The target was a bacterial four helix bundle protein.

Target sequence: MGKVFDIKDRTFQYALKAIEVYNKLQSQKNSAGWIIGKQYLRSATSIGANIQEAQSGESKADFIHKYSIAQKEARESLYWLNLLKASKILHNEDLEYLIKETNEIISVITKIIVNTKNGLKNGKKQ

Starting binder sequence: DAERSRENARFLRSLMRILAPDDDDSPFDAEKDIEVIRKQRSEGHLENAEIALKLLKKSYPEAYERFMREQ

Modelled complex:
């Protein structure tokens, strides 16, 4: 069941799905949805951008820094998604999928940061 | 691999700029951001390019029309 995803591919696909949700919010006549959707989209796409940028980093410190930014953006993304849900601006399977996926992405990013700081499992590609 | 990651990052950053046309901190740059789309097409990432072009048409229709003329 399911595909083998690395975090780079996973957060890239997450960003594409966030764009789909943003487009749905833009088609609604609800200015709060437009504002919240824009904030969600910015944070959601930034997760993947920072993960991708980390791959070309010069040092272990730069890698951890980029992943720490991605972690912060993922937590912010979760906040916006929960706000869309709580305010009932959006309530569908796409929203539930993204909330679940964002939690999983946070968990994976956290583990990668911890493992990289420990220097034991990732091999430190510098 | 590192080059592929840099290209993916540039693509995601370009999508952010296209989607947020009024962002003063990271403004849309038609020459730079369109070239990112062209590179996706030339490398066979046609679905990515089509997603970006649909967004470009919606956010920056004049830039989209210029892109289409220059094909």
């Amino acid at each position: 069941m399911g595909k083998v995803f690395d975090i780079k591919d996973r957060t890239f696909q997450y960003a594409l799905k966030a764009i789909e949700v943003y487009n749905k919010l833009q088609s609604q006549k609800n200015s709060a949805g437009w504002i919240i959707g824009k904030q969600y989209l910015r944070s959601a796409t930034s997760i993947g951008a920072n993960i991708q940028e980390a791959q070309s980093g010069e040092s272990k410190a730069d890698f951890i820094h980029k992943y720490s930014i991605a972690q912060k953006e993922a937590r912010e993304s979760l906040y916006w998604l929960n706000l869309l849900k709580a305010s009932k601006i959006l309530h569908n399977e796409d929203l539930e999928y993204l909330i679940k996926e964002t939690n999983e992405i946070i968990s994976v990013i956290t583990k990668i940061i911890v493992n990289t700081k420990n220097g034991l499992k990732n091999g430190k590609k510098q | 691999d590192a080059e592929r990651s840099r290209e993916n990052a540039r693509f995601l950053r370009s999508l952010m700029r296209i989607l947020a046309p009024d962002d003063d901190d990271s403004p849309f740059d038609a020459e730079k951001d369109i070239e990112v789309i062209r590179k996706q097409r030339s490398e066979g990432h046609l679905e990515n390019a089509e997603i970006a072009l649909k967004l470009l048409k919606k956010s920056y229709p004049e830039a989209y029309e210029r892109f289409m003329r220059e094909q």

All structures and effects on binding described here came from computational prediction, not from laboratory experiments.

The first round made the replacement L19A in helix 1 of the binder, where the leucine had rested against target L41. It was predicted to be helpful and became part of the parent sequence. Alanine still reached L41, so the longer side chain may have been more bulk than this spot needed.

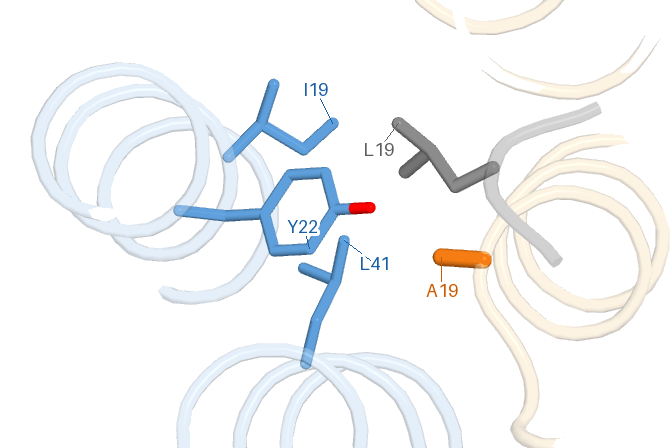
L19A beside target I19, Y22 and L41, with the old side chain in gray, the new one in orange and target residues in blue. The close-ups each come from a single predicted structure, whose polar contacts are dashed; the description keeps to bonds found in a majority of the models.

Round 2 combined L15A in helix 1 with F28I in helix 2. Binder L15 had touched target I19, while F28 had no consistent target contact. The calculation favored the pair, and both were carried forward. The new alanine only grazed I19, and I28 stayed off the interface. Binder L12 gained target A15, and binder M16 took over target L41 from binder A19. Less bulk may have let helix 1 settle differently, but neither replacement was tested alone.

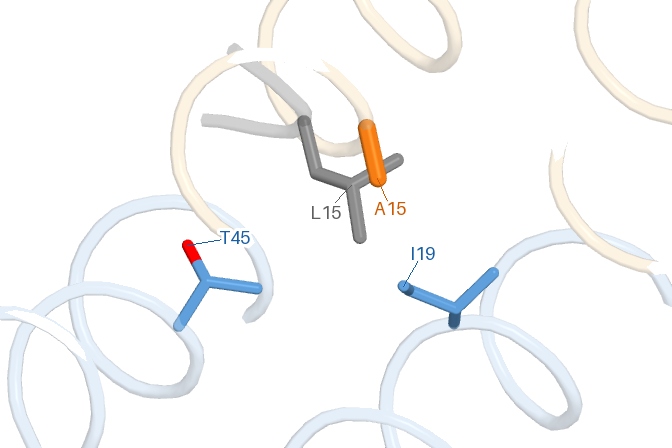
L15A with target I19 and T45.

Round 3 paired I51L and L55V in helix 3, where the original residues had lain against target L16 and I19, respectively. The pair was predicted to be very harmful and was dropped. The binder shifted, with L51 meeting target A32, L83 and S87, and V55 meeting target I35, I36 and W80. Both replacements were hydrophobic, which suggested that the original patch depended on side chain shape too, though their effects could not be separated.

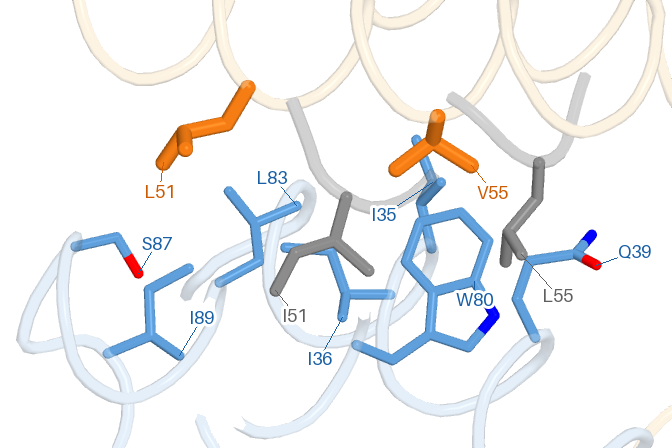
I51L and L55V near target I35, I36, W80, L83 and S87, with the old binder laid onto the new pose.

In round 4, R13Y replaced a helix 1 arginine that had touched target A49 and formed a salt bridge with target E53. The calculation disfavored it. Tyrosine kept the A49 contact but, being uncharged, lost the salt bridge. That was the likely cost, and a new hydrogen bond from binder K58 to target S27 did not make up for it.

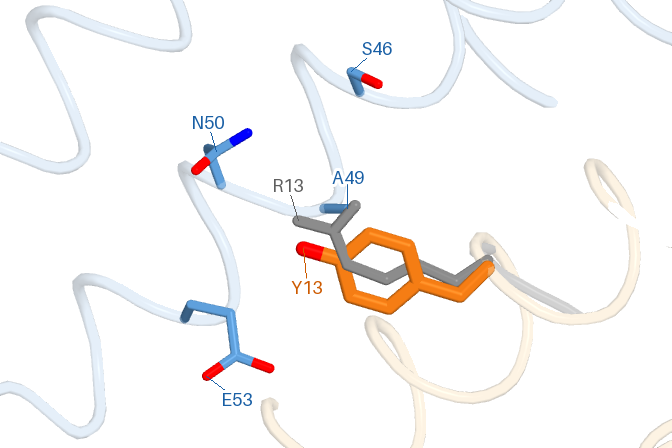
R13Y with target S46, A49, N50 and E53.

Round 5 brought together A9V in helix 1 and N48H in helix 3. The alanine had sat against target A49 and E53, and the asparagine against target F12. This combination was strongly disfavored by the calculation. V9 touched target Q52 instead, and H48 stayed on F12, while binder S5, L12 and I51 lost target Q55, A15 and L16, respectively. Crowding by the branched valine was plausible, but the histidine could also have contributed.

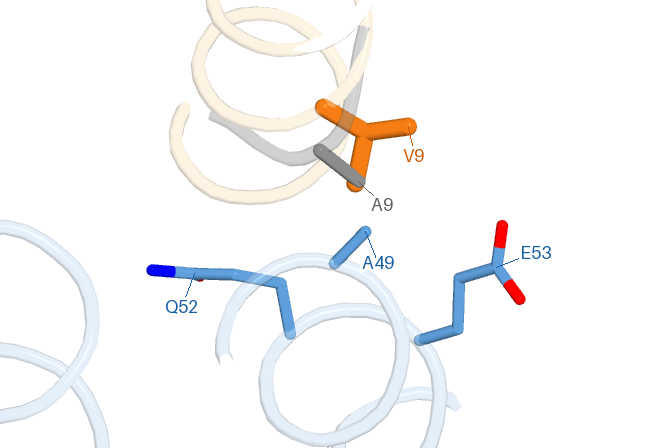
A9V with target A49, Q52 and E53.

Round 6 tried S5W early in helix 1, where serine had hydrogen bonded to target Q52 and touched Q55 as well. The replacement was predicted to be harmful. Tryptophan contacted both glutamines and reached target K8, but the hydrogen bond was gone. A small hydroxyl side chain seemed to suit this polar surface better than a large ring.

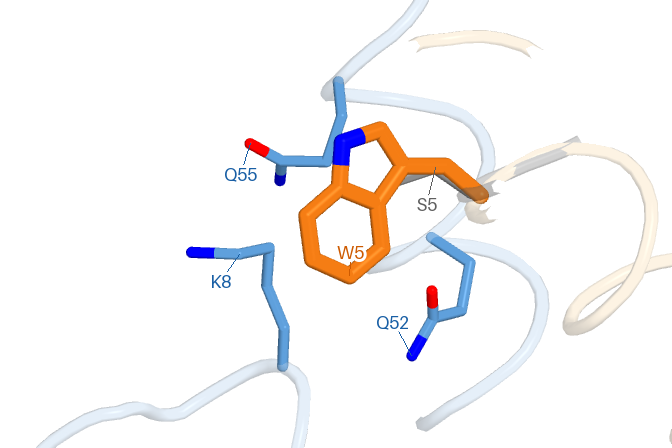
S5W with target K8, Q52 and Q55.

A19P, in round 7, changed the alanine at the end of helix 1, which in the parent sequence lay against target Y22. The calculation strongly disfavored it, and the binder could not be placed reliably. Proline lacks a backbone amide hydrogen and restricts the chain, so it probably distorted a helix end that leucine and alanine could both maintain.

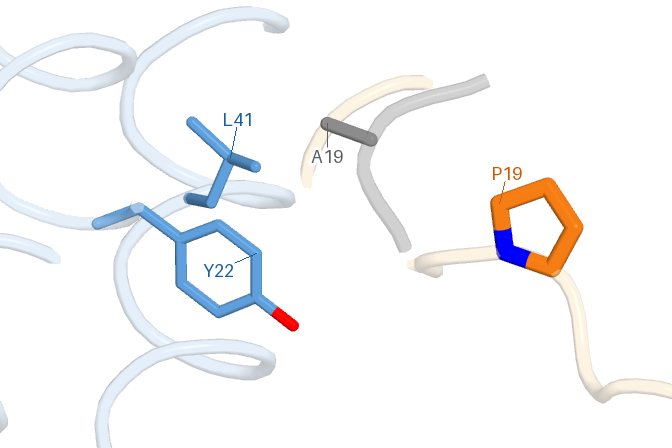
A19P laid onto the earlier design's pose, with target Y22 and L41.

Round 8 lengthened a helix 1 side chain with N8Q, at a position that had contacted target F12 and Q52. This was predicted to be harmful. Glutamine kept both neighbors and even added a hydrogen bond to Q52, but binder L12 lost target A49. The extra length may have nudged the helix out of its close fit.

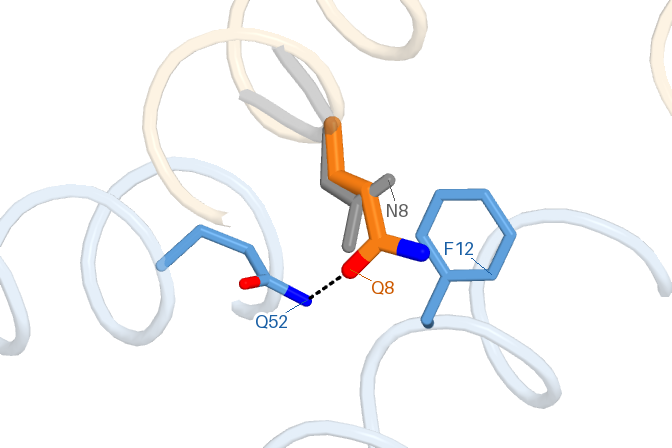
N8Q with target F12 and Q52.

In round 9, F11L exchanged the helix 1 phenylalanine that had leaned on target F12. The replacement was predicted to be very harmful, and no trustworthy binding arrangement emerged. Leucine is hydrophobic but lacks a flat ring, so aromatic packing against the target's phenylalanine may have been important.

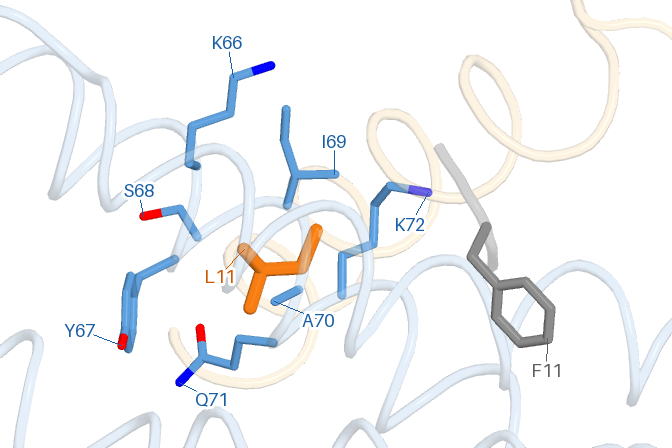
F11L laid onto the earlier design's pose, with target residues K66 through K72.

Round 10 made the replacement L12F in helix 1, where the leucine had nestled among target F12, A15, G48 and A49. It was strongly disfavored by the calculation, which left the binder's position uncertain. The small alanines and glycine probably formed a shallow hollow with room for leucine but not for a rigid ring.

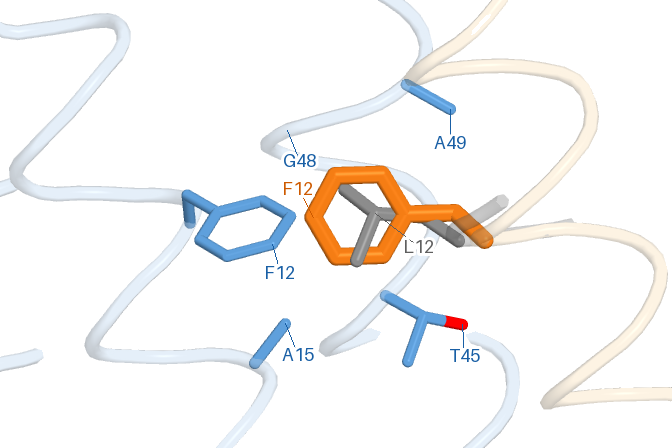
L12F with target F12, A15, T45, G48 and A49.

Round 11 introduced A20L in the loop after helix 1, where alanine had touched target Y22 and K38. The calculation favored it, and it joined the parent sequence. Leucine kept those neighbors and extended to target L41 and R42. The backbone of binder A19 also gained a hydrogen bond to Y22, while binder M16 left L41. The leucine likely filled spare space lined by the tyrosine ring, L41 and the nonpolar stems of the lysine and arginine.

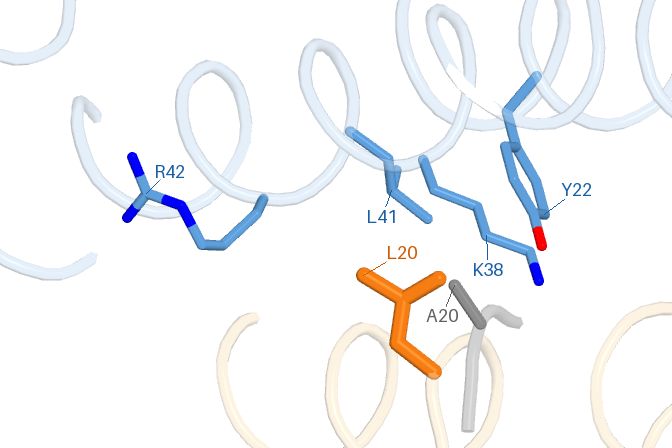
A20L with target Y22, K38, L41 and R42.

Round 12 tested A9M, at a helix 1 alanine that now contacted target E53. It was predicted to be very harmful. Methionine met target A49 and Q52, and binder M16 gained target L41 and T45, but binder S5 lost its hold on target Q52 and Q55. Together with the valine variant, this suggested that larger residues at position 9 pushed the start of the helix away from the target.

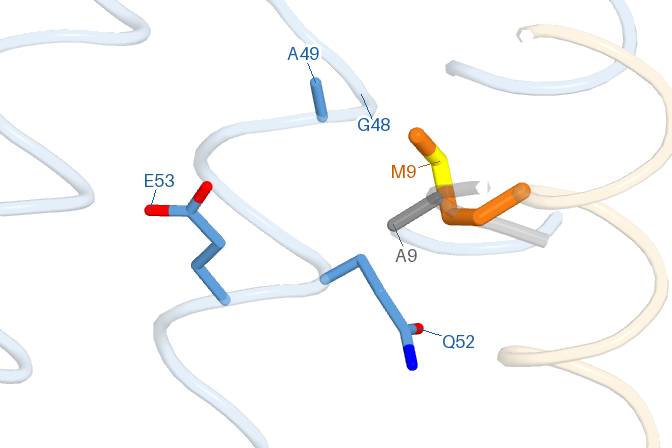
A9M with target G48, A49, Q52 and E53.

In round 13, N48Q lengthened the helix 3 residue beside target F12. It was predicted to be harmless but offered no gain, so the parent sequence kept asparagine. Glutamine touched target L16 as well as F12, while the backbone hydrogen bond from binder A19 to target Y22 disappeared. The two changes may have offset each other.

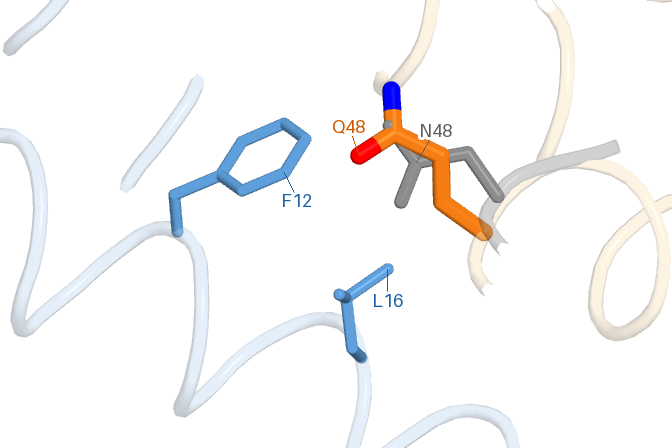
N48Q with target F12 and L16.

Round 14 reversed a charge in helix 3 with E50K, where the glutamate had made no lasting contact with the target. The calculation was essentially indifferent, and the replacement was not kept. Lysine found no regular partner either, which probably explained why the charge mattered so little.

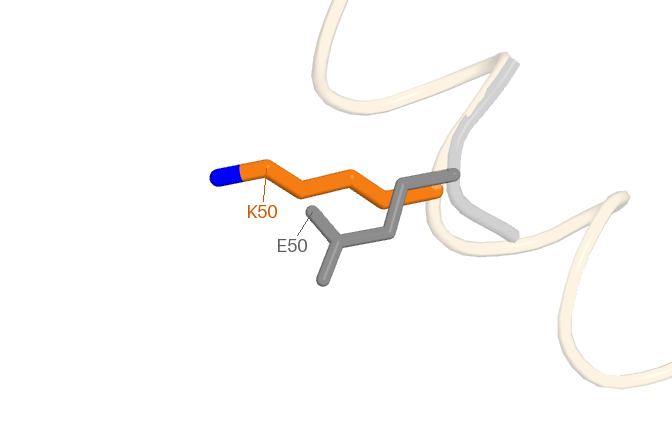
E50K, with no target residue close enough to be drawn.

K54F, in round 15, replaced a helix 3 lysine that had only brushed target N23. The calculation strongly disfavored it and produced no dependable model of the complex. So faint a contact did not explain an effect this large, though a hydrophobic ring may have been a poor match for this polar edge.

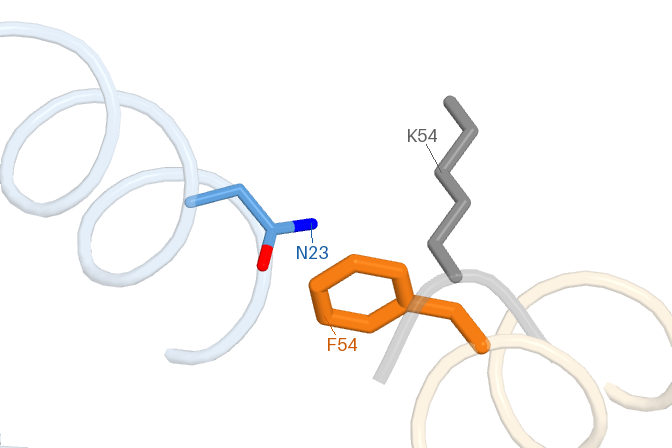
K54F with target N23.

Round 16 tried E47K at a helix 3 glutamate with no stable target partner. The replacement was predicted to be harmless, with no real advantage, and the parent sequence stood. Lysine formed a salt bridge with target E20. Such pairs often add little when exposed to water, which may have been the case here.

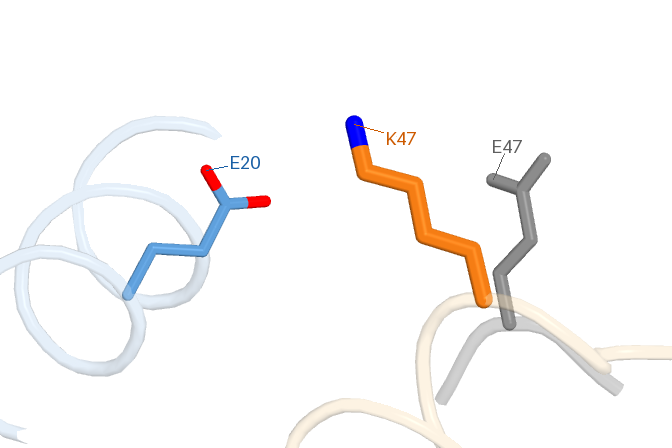
E47K with target E20.

The best design was the one from round 11, carrying L15A, L19A, A20L and F28I. The calculation favored it far above the starting binder and modelled its interface with confidence.

Final binder sequence: DAERSRENARFLRSAMRIALPDDDDSPIDAEKDIEVIRKQRSEGHLENAEIALKLLKKSYPEAYERFMREQ

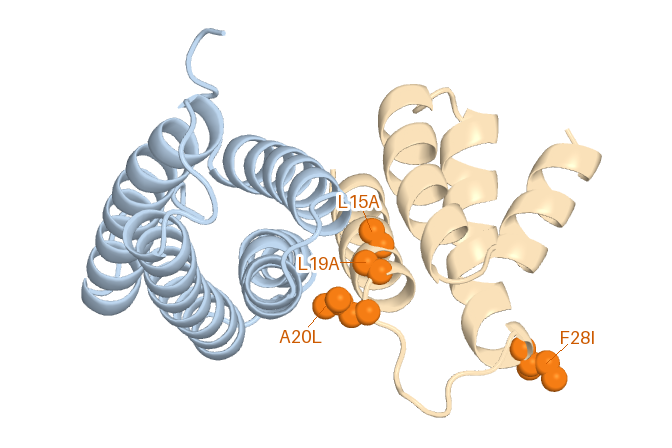
The whole final complex, with the target in pale blue, the binder in pale orange and side chains that differ from the start as orange spheres.

Overall, the predictions favored a closely fitted hydrophobic center on helix 1, with aromatic binder F11 against target F12 and binder L12 in the hollow by target A15, G48 and A49. On the polar side, they favored a small hydrogen bonding residue at binder position 5 and a short amide at 8, both facing target Q52, with alanine at 9 and a positive charge at 13 for target E53. At the other end, they preferred alanine at 19 and leucine at 20, which reached target Y22, K38, L41 and R42. Alanine at 15 and isoleucine at 28 were supported only as a pair. On helix 3, binder I51 and L55 covered target L16, I19 and Y22 and were best left unchanged, while either amide served at 48.

The predictions argued against added bulk at binder positions 5, 8, 9 and 12, proline at 19, phenylalanine at 54, and giving up the ring at 11 or the charge at 13. Charge reversals at 47 and 50 brought no computed benefit, and an extra hydrogen bond or salt bridge was not in itself enough to improve predicted binding.